The binder covers a patch of a bacterial Nudix hydrolase domain-containing protein where a few largely hydrophobic strands meet loops bearing aromatic and charged side chains, with several glutamates nearby. The binder itself is a helical miniprotein of 74 residues.

Target sequence: MGSYLPDDELREFIATLPTRRLASAAVIRDENGRVLAVEPNYKDGWTLPGGTVEAGEDPRTGCFREVVEEVGLHLPEGRLIAVTHGVSMGMWGDSVSFLYDGGRVPSDTPITVQEEELLSYRWVAPEDLETVMSPGMAAHLRAAIEALESGTVVERVMDGGSRS

Starting binder: RRERKREKIEEARELVKILKENFDDEDFKELKNNPDDPDFEEKFSKYVKGGADPEELLAMFKRFQALLAQISFN

Backbone model:
Amino acid sequence: MGSYLPDDELREFIATLPTRRLASAAVIRDENGRVLAVEPNYKDGWTLPGGTVEAGEDPRTGCFREVVEEVGLHLPEGRLIAVTHGVSMGMWGDSVSFLYDGGRVPSDTPITVQEEELLSYRWVAPEDLETVMSPGMAAHLRAAIEALESGTVVERVMDGGSRS
Amino acid sequence: RRERKREKIEEARELVKILKENFDDEDFKELKNNPDDPDFEEKFSKYVKGGADPEELLAMFKRFQALLAQISFN
């Protein structure tokens, strides 16, 4: 036998281990290199098509599932281009978020946003991302696009400061 | 799955509507962006407009942030 713990004791032990919430989104670009951004109806600020990764689902699968649900696009599941570790973020808790290459889509492609979640969409040039997003998010997306074009992955830590 | 997400989004929209009615836009933005401020609850109470109960609004704010964590990429 490989274990001497009963299943219920093993399950209880596993429940004590630290967890991270996972989220993922896609960087989808048009023919001019503009990024597809979406406007949620439940908070201020724009984001990328994406969301929380569900139980039993990997972040890449979750990313492109959300892309279908939110903007109706069935895209080849591209490679990882960025990872963000969120630590010491207060009530947000610890997290890991992932950005994936969603490839290129012509800007005239019909897009119907999921109106129960989203107000609109917009193709935004990387240099204009601050008009719809925080400066930090805009800078991260620009770095992710550079990583995409150079065949690398950006990794960063967002530290809320309470850990130190 | 989708119905549960809709219910969370509807609740988040109701909560943010109430919260925005009780804060100036810039104050609300500062509170959202600085959840770990050691003076958070003091600032929260100070920023409440009118006679609304700060403790009740704080509970709504915490619920709103928890809902966002369950449905939002960022």
């Amino acid at each position: 036998m490989g274990s001497y713990l009963p299943d219920d004791e093993l399950r209880e032990f596993i429940a004590t281990l630290p967890t991270r919430r996972l989220a993922s989104a896609a960087v989808i670009r048009d023919e001019n290199g503009r990024v597809l951004a979406v406007e949620p109806n439940y908070k201020d600020g724009w984001t990328l098509p994406g969301g929380t990764v569900e139980a039993g689902e990997d972040p890449r699968t979750g990313c492109f599932r959300e892309v279908v649900e939110e903007v109706g696009l069935h895209l080849p599941e591209g490679r990882l281009i960025a990872v963000t570790h969120g630590v010491s973020m207060g009530m947000w808790g610890d997290s890991v978020s992932f950005l994936y290459d969603g490839g290129r889509v012509p800007s005239d492609t019909p897009i119907t946003v999921q109106e129960e979640e989203l107000l609109s969409y917009r193709w935004v040039a990387p240099e204009d991302l601050e008009t719809v997003m925080s400066p930090g998010m805009a800078a991260h997306l620009r770095a992710a696009i550079e990583a995409l074009e150079s065949g690398t992955v950006v990794e960063r830590v967002m530290d809320g400061g309470s850990r130190s | 799955r989708r119905e549960r997400k809709r219910e969370k989004i509807e609740e988040a929209r109701e909560l943010v509507k109430i919260l925005k009615e009780n804060f100036d836009d810039e104050d609300f933005k500062e509170l959202k962006n600085n959840p770990d401020d050691p003076d958070f609850e003091e600032k929260f109470s100070k920023y409440v407009k009118g006679g609304a109960d700060p403790e009740e609004l704080l509970a709504m704010f915490k619920r709103f942030q928890a809902l966002l964590a369950q449905i939002s990429f960022n």

Every structure and outcome here is computed, and none has been confirmed by experiment. Each mutant is built on the best design so far and compared with it.

The first mutant is F73H. F73, in the binder's tail, lies against the target's A23, S24, A25, S97, L99 and M137. The change is predicted to weaken binding, and no reliable bound structure emerges. Histidine is smaller and more polar, so it probably suits this greasy patch less well. We keep the starting design.

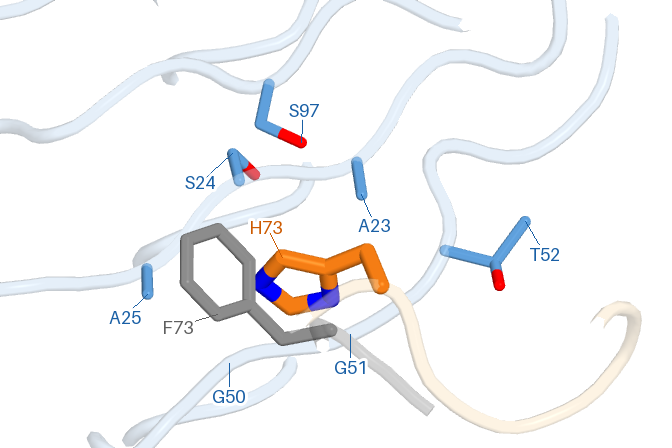
F73H near target A23, S24, A25 and S97, with the old side chain gray, the new one orange and target residues blue. The close-ups each come from a single predicted structure, whose polar contacts are dashed; some don't hold up in repeat predictions, and the text doesn't count them.

Next is K5W+L68I+F73Y. Binder K5 forms salt bridges with target E66, E70 and E117, L68 rests on target Y42, K43 and W92, and F73 occupies the same greasy patch. Predicted binding gets worse, and the binder's placement is uncertain. Lost charge pairing, a reshaped side chain or a buried hydroxyl could each be responsible.

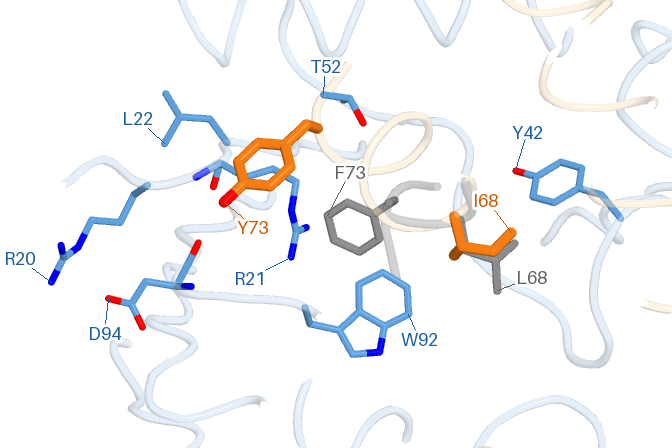
F73Y and L68I near target R21, Y42, T52 and W92, with the mutant overlaid on the earlier design's pose.

I9R replaces a first-helix isoleucine that sits against target Y42 and E117. The substitution reduces computed affinity and leaves no trustworthy pose. Arginine might look like a partner for E117, but a compact hydrophobic group beside the tyrosine may matter more.

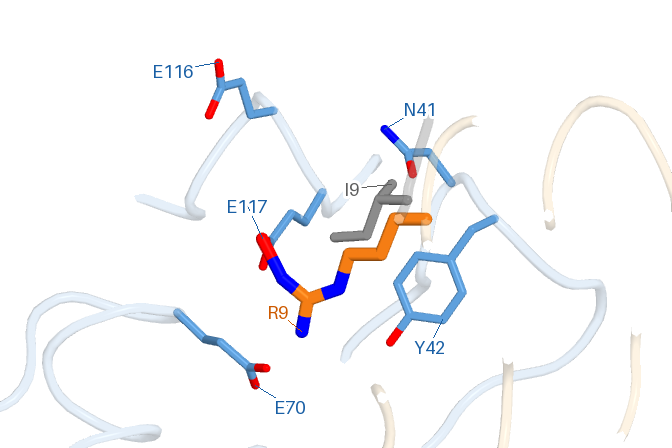
I9R near target N41, Y42, E116 and E117.

R1N alters the binder's first residue, which touches target E54 but also lies near the like charge of target R65. In this mutant, modelled recognition of the target is essentially intact. Asparagine makes no lasting contact, suggesting that the arginine offered little net benefit. The change is not kept.

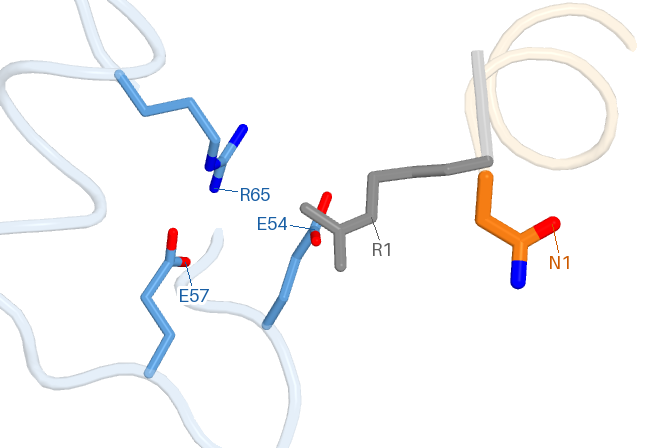
R1N near target E54, E57 and R65.

R13E reverses the charge of a binder residue lying against target N41 and Y42. The predicted association seems to deteriorate, with no dependable pose to inspect. A shorter, negative side chain plausibly covers the tyrosine less well and is repelled by nearby glutamates.

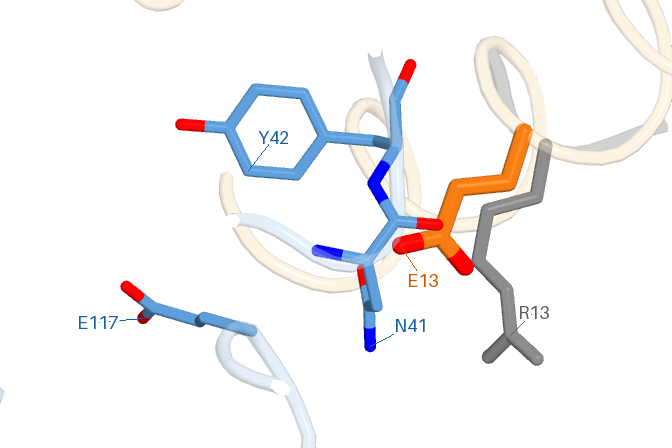
R13E near target N41, Y42 and E117, with the mutant overlaid on the earlier design's pose.

I9F+K32V changes the isoleucine beside target Y42 and E117, along with a second-helix lysine that pairs with target D44. Together they decrease the binder's predicted affinity, and its position is unresolved. The ring may be too bulky, or the salt bridge may be missed. We still have the starting design.

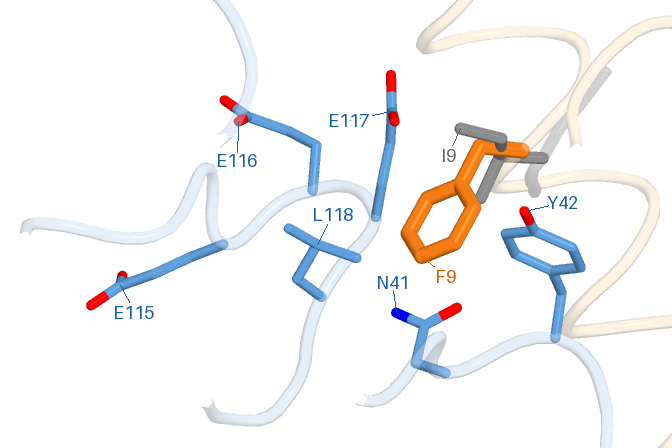
I9F near target N41, Y42, E116 and E117.

V16K takes a first-helix valine that only grazes target Y42 and makes it long and positive. It is predicted to strengthen binding. The lysine lies along target K43 and forms a salt bridge with D44, which likely outweighs binder L68 and A69 losing touch with target W92. This becomes the best design so far.

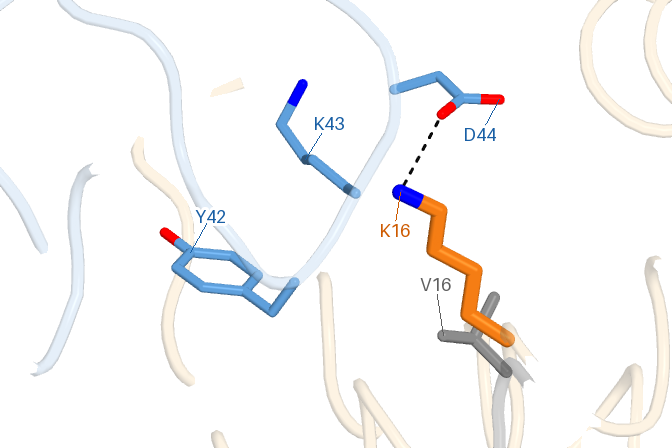
V16K beside target Y42, K43 and D44.

In K32Q+A69M, the binder gives up the lysine at 32 that pairs with target D44 and enlarges a fourth-helix alanine that touches target R21. Modelled binding gets better. Q32 has no consistent partner here, while M69 reaches both R21 and W92 on the target. That added packing is a plausible explanation, though neither change is tested alone. Both are carried forward.

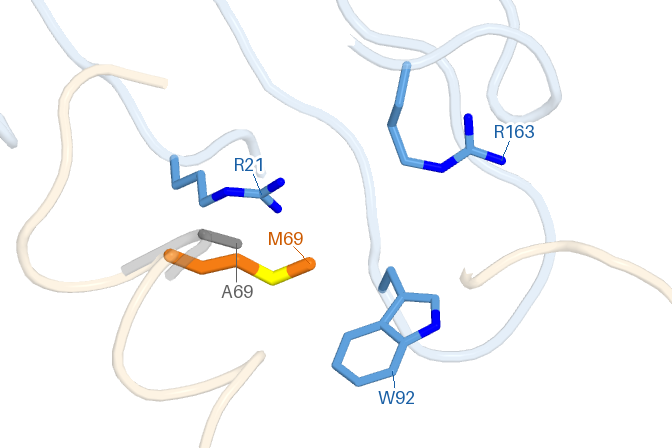
A69M near target R21, W92 and R163.

A12E+Q32L+I71L changes three binder residues: A12 brushes target Y42, Q32 has no regular contact, and I71 rests against Y42. The combination sharply reduces predicted affinity, and no convincing complex forms. Crowding the tyrosine with a charge or reshaping its packing could be costly, but the blame cannot be assigned to one change.

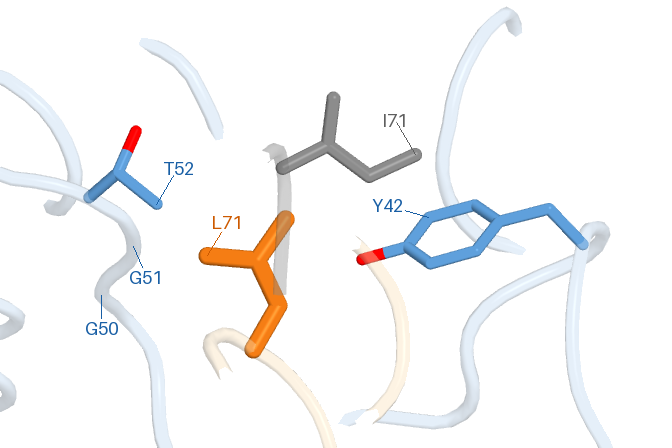
I71L near target Y42, G50, G51 and T52, with the mutant overlaid on the earlier design's pose.

M69F puts a ring in place of the methionine lying on target R21 and W92. Computed recognition is poorer. Phenylalanine keeps both partners and adds target S95, yet binder D36 loses target G160 and binder K62 loses W92. The rigid ring may nudge the binder aside where methionine can bend to fit, so M69 stays.

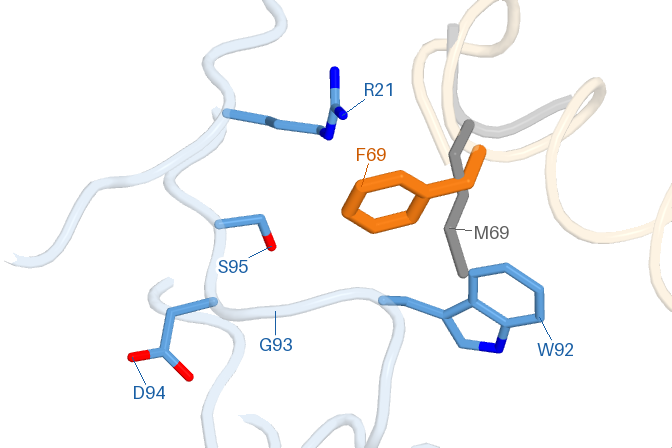
M69F near target R21, W92 and S95.

R1E+S72A changes the binder's first residue, which has no stable contact in the current model, and a tail serine touching target Y42. The modelled association seems to weaken. Alanine still meets Y42 and E1 finds no partner, but binder R6 and R13 lose contacts with target E116, and binder N74 loses its hydrogen bond to target K43. The local contacts do not explain this, and the pair is dropped.

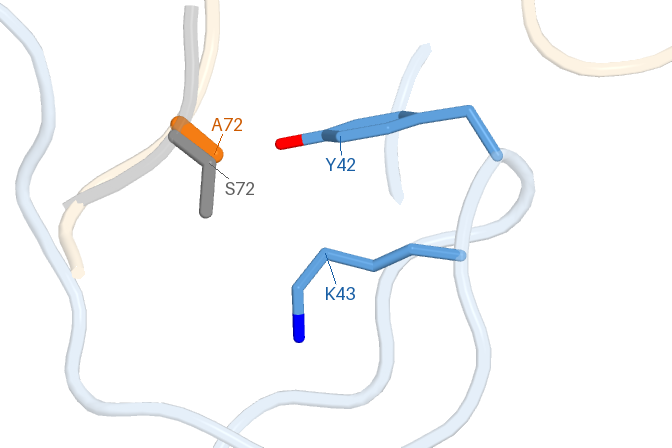
S72A beside target Y42 and K43.

F64Q swaps a fourth-helix phenylalanine that scarcely reaches target Y42 for a polar residue. The change leaves predicted affinity about the same. Glutamine hydrogen-bonds to the Y42 backbone, but a new hydrogen bond need not bring a gain, perhaps because it only replaces one with water. F64 is retained.

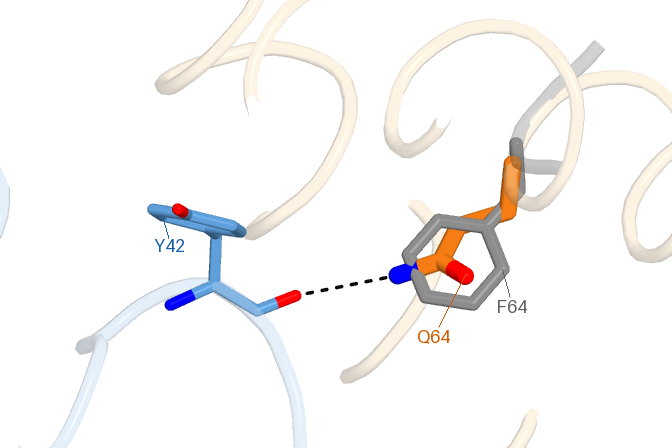
F64Q beside target Y42.

K29R alters a second-helix lysine with no persistent target contact. It is predicted to strengthen binding greatly. The arginine lies against target D44 and forms a salt bridge with it. Binder F28 now meets D44 too, and binder K16 gains contacts with target N41 and Y42, although binder R13 loses hydrogen bonds. Arginine's reach and broad charged tip probably help seat this whole loop. This is the new best design so far.

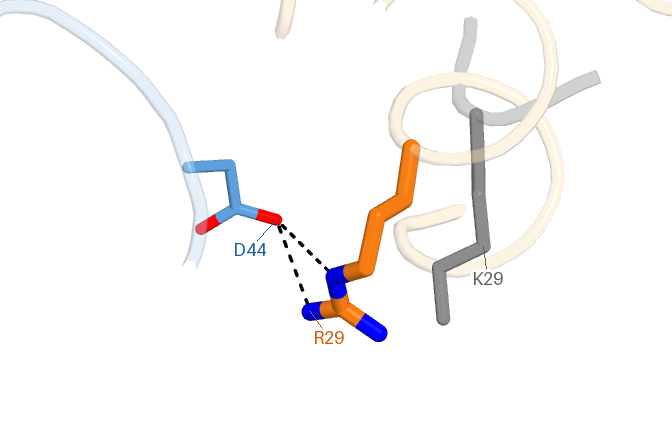
K29R beside target D44.

D25Y+K62T changes a binder aspartate at the fringe of target D44 and a lysine lying across target M91 and W92. Predicted binding gets worse. Y25 touches D44, but binder R29 loses its salt bridge there, and the shorter T62 reaches only W92. Either loss could account for the result, and neither change is kept.

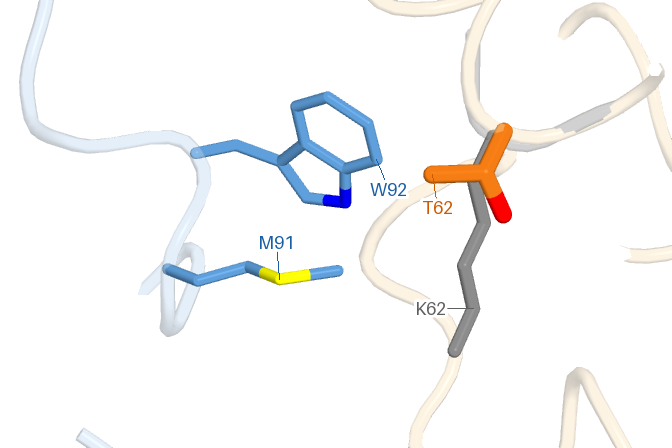
K62T near target M91 and W92.

R6K exchanges one positive residue for another where the binder's first helix pairs with target E116. The substitution is roughly neutral for computed affinity. Lysine preserves the salt bridge, so charge seems to matter more than shape here. R6 remains.

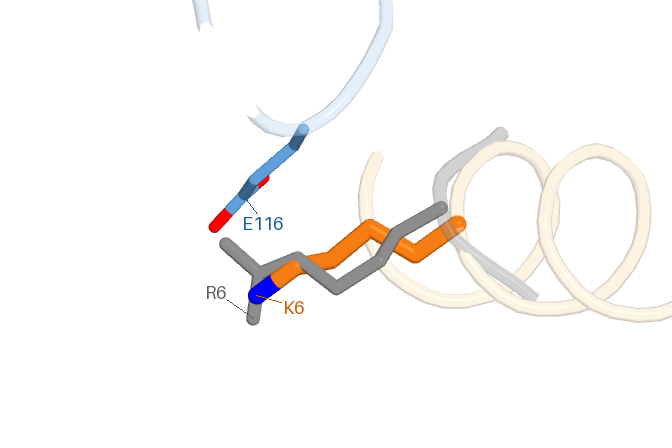
R6K beside target E116.

R1S+K16R+Q70R touches three binder sites. In the current model R1 meets target E54 near target R65, K16 contacts target N41, Y42 and K43, and Q70 hydrogen-bonds to target T52 through its backbone. Predicted recognition is better. S1 makes no regular contact, while R16 keeps the lysine's partners and adds a salt bridge with target D44. R70 adds another hydrogen bond to T52 and pairs with E54. The new charge pairs are likely contributors, though their shares are unknown, and all three changes go forward.

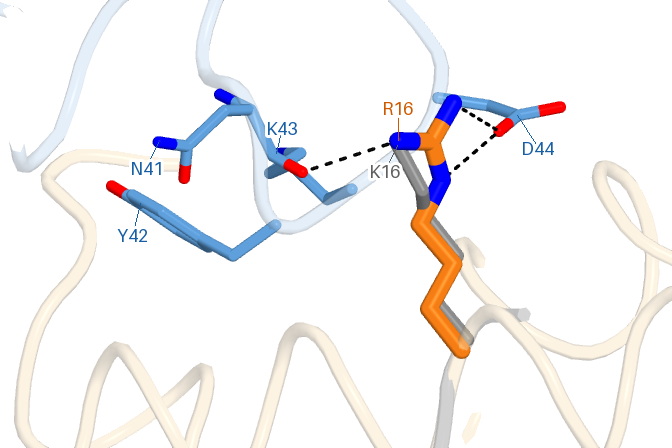
K16R near target N41, Y42, K43 and D44.

F28M replaces the second-helix ring that rests against target D44. The modelled association seems to deteriorate badly. Methionine does not hold the contact, binder K20 no longer lies against D44, and binder R29 loses both its packing and its salt bridge there. The ring may brace the side chains around that aspartate, so it stays.

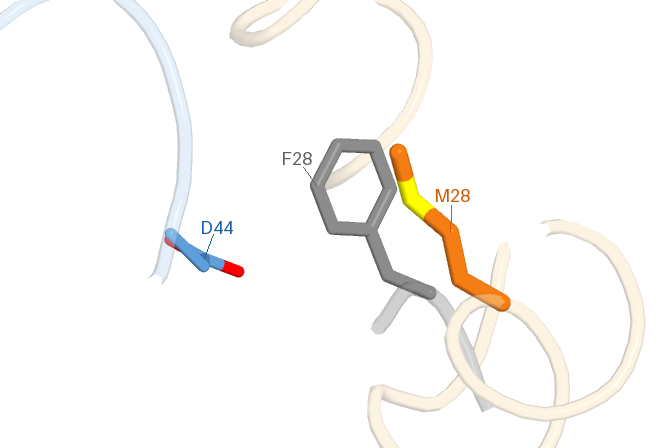
F28M beside target D44.

P35I changes a proline in a binder loop that lies on target W92 and hydrogen-bonds to it through the backbone. The change decreases predicted affinity. Isoleucine keeps both interactions, but binder R16 loses target N41 and Y42, and binder F28 loses target D44. Proline's stiffness may help position the neighboring helices, and it is kept.

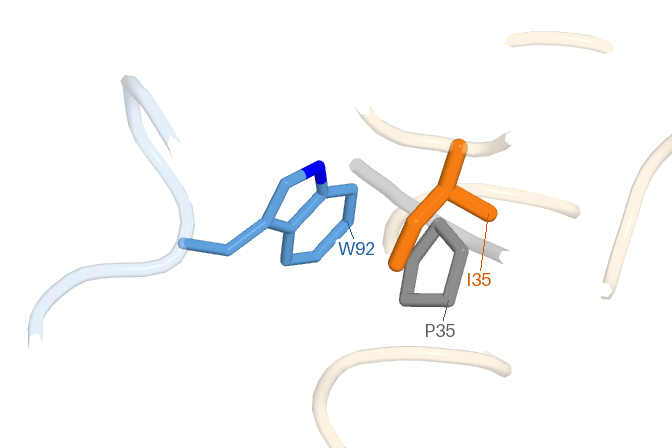
P35I beside target W92.

The best design overall is the one produced by R1S+K16R+Q70R. Relative to the start it carries R1S+V16R+K29R+K32Q+A69M+Q70R, and it is predicted to bind far better, with a confidently modelled interface.

Final binder: SRERKREKIEEARELRKILKENFDDEDFRELQNNPDDPDFEEKFSKYVKGGADPEELLAMFKRFQALLMRISFN

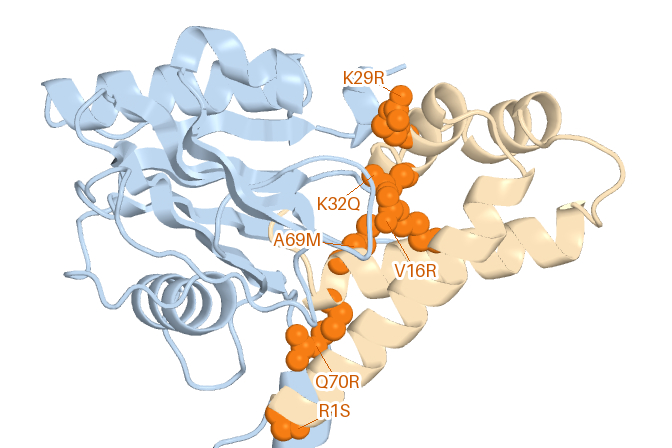
The final complex, with the target pale blue, the binder pale orange and side chains that differ from the start shown as orange spheres.

Above all, the predictions favor a binder that surrounds the target's N41 to D44 loop. Target D44 takes positive side chains from binder positions 16, 20 and 29, with arginine strongly preferred to lysine at 29 and a phenylalanine alongside at 28. Binder Q32 also hydrogen-bonds to the D44 backbone in the final model. Target Y42 is covered by binder I9, R13, L68 and I71. The target's acidic E66, E117, E116 and E54 are met by positive residues at binder positions 5, 6 and 70, with lysine or arginine serving at 6.

On the more hydrophobic side, the models favor binder F73 on the strands around target A23 and L99, a flexible methionine at 69 against target R21 and W92, and a proline at 35 beside W92. They argue against arginine at 9, glutamate at 13, histidine at 73 and phenylalanine at 69, and against trading away F28 or P35. Positions 1 and 64 look more forgiving, and an extra contact appears to be worth little if it unsettles the arrangement around target D44.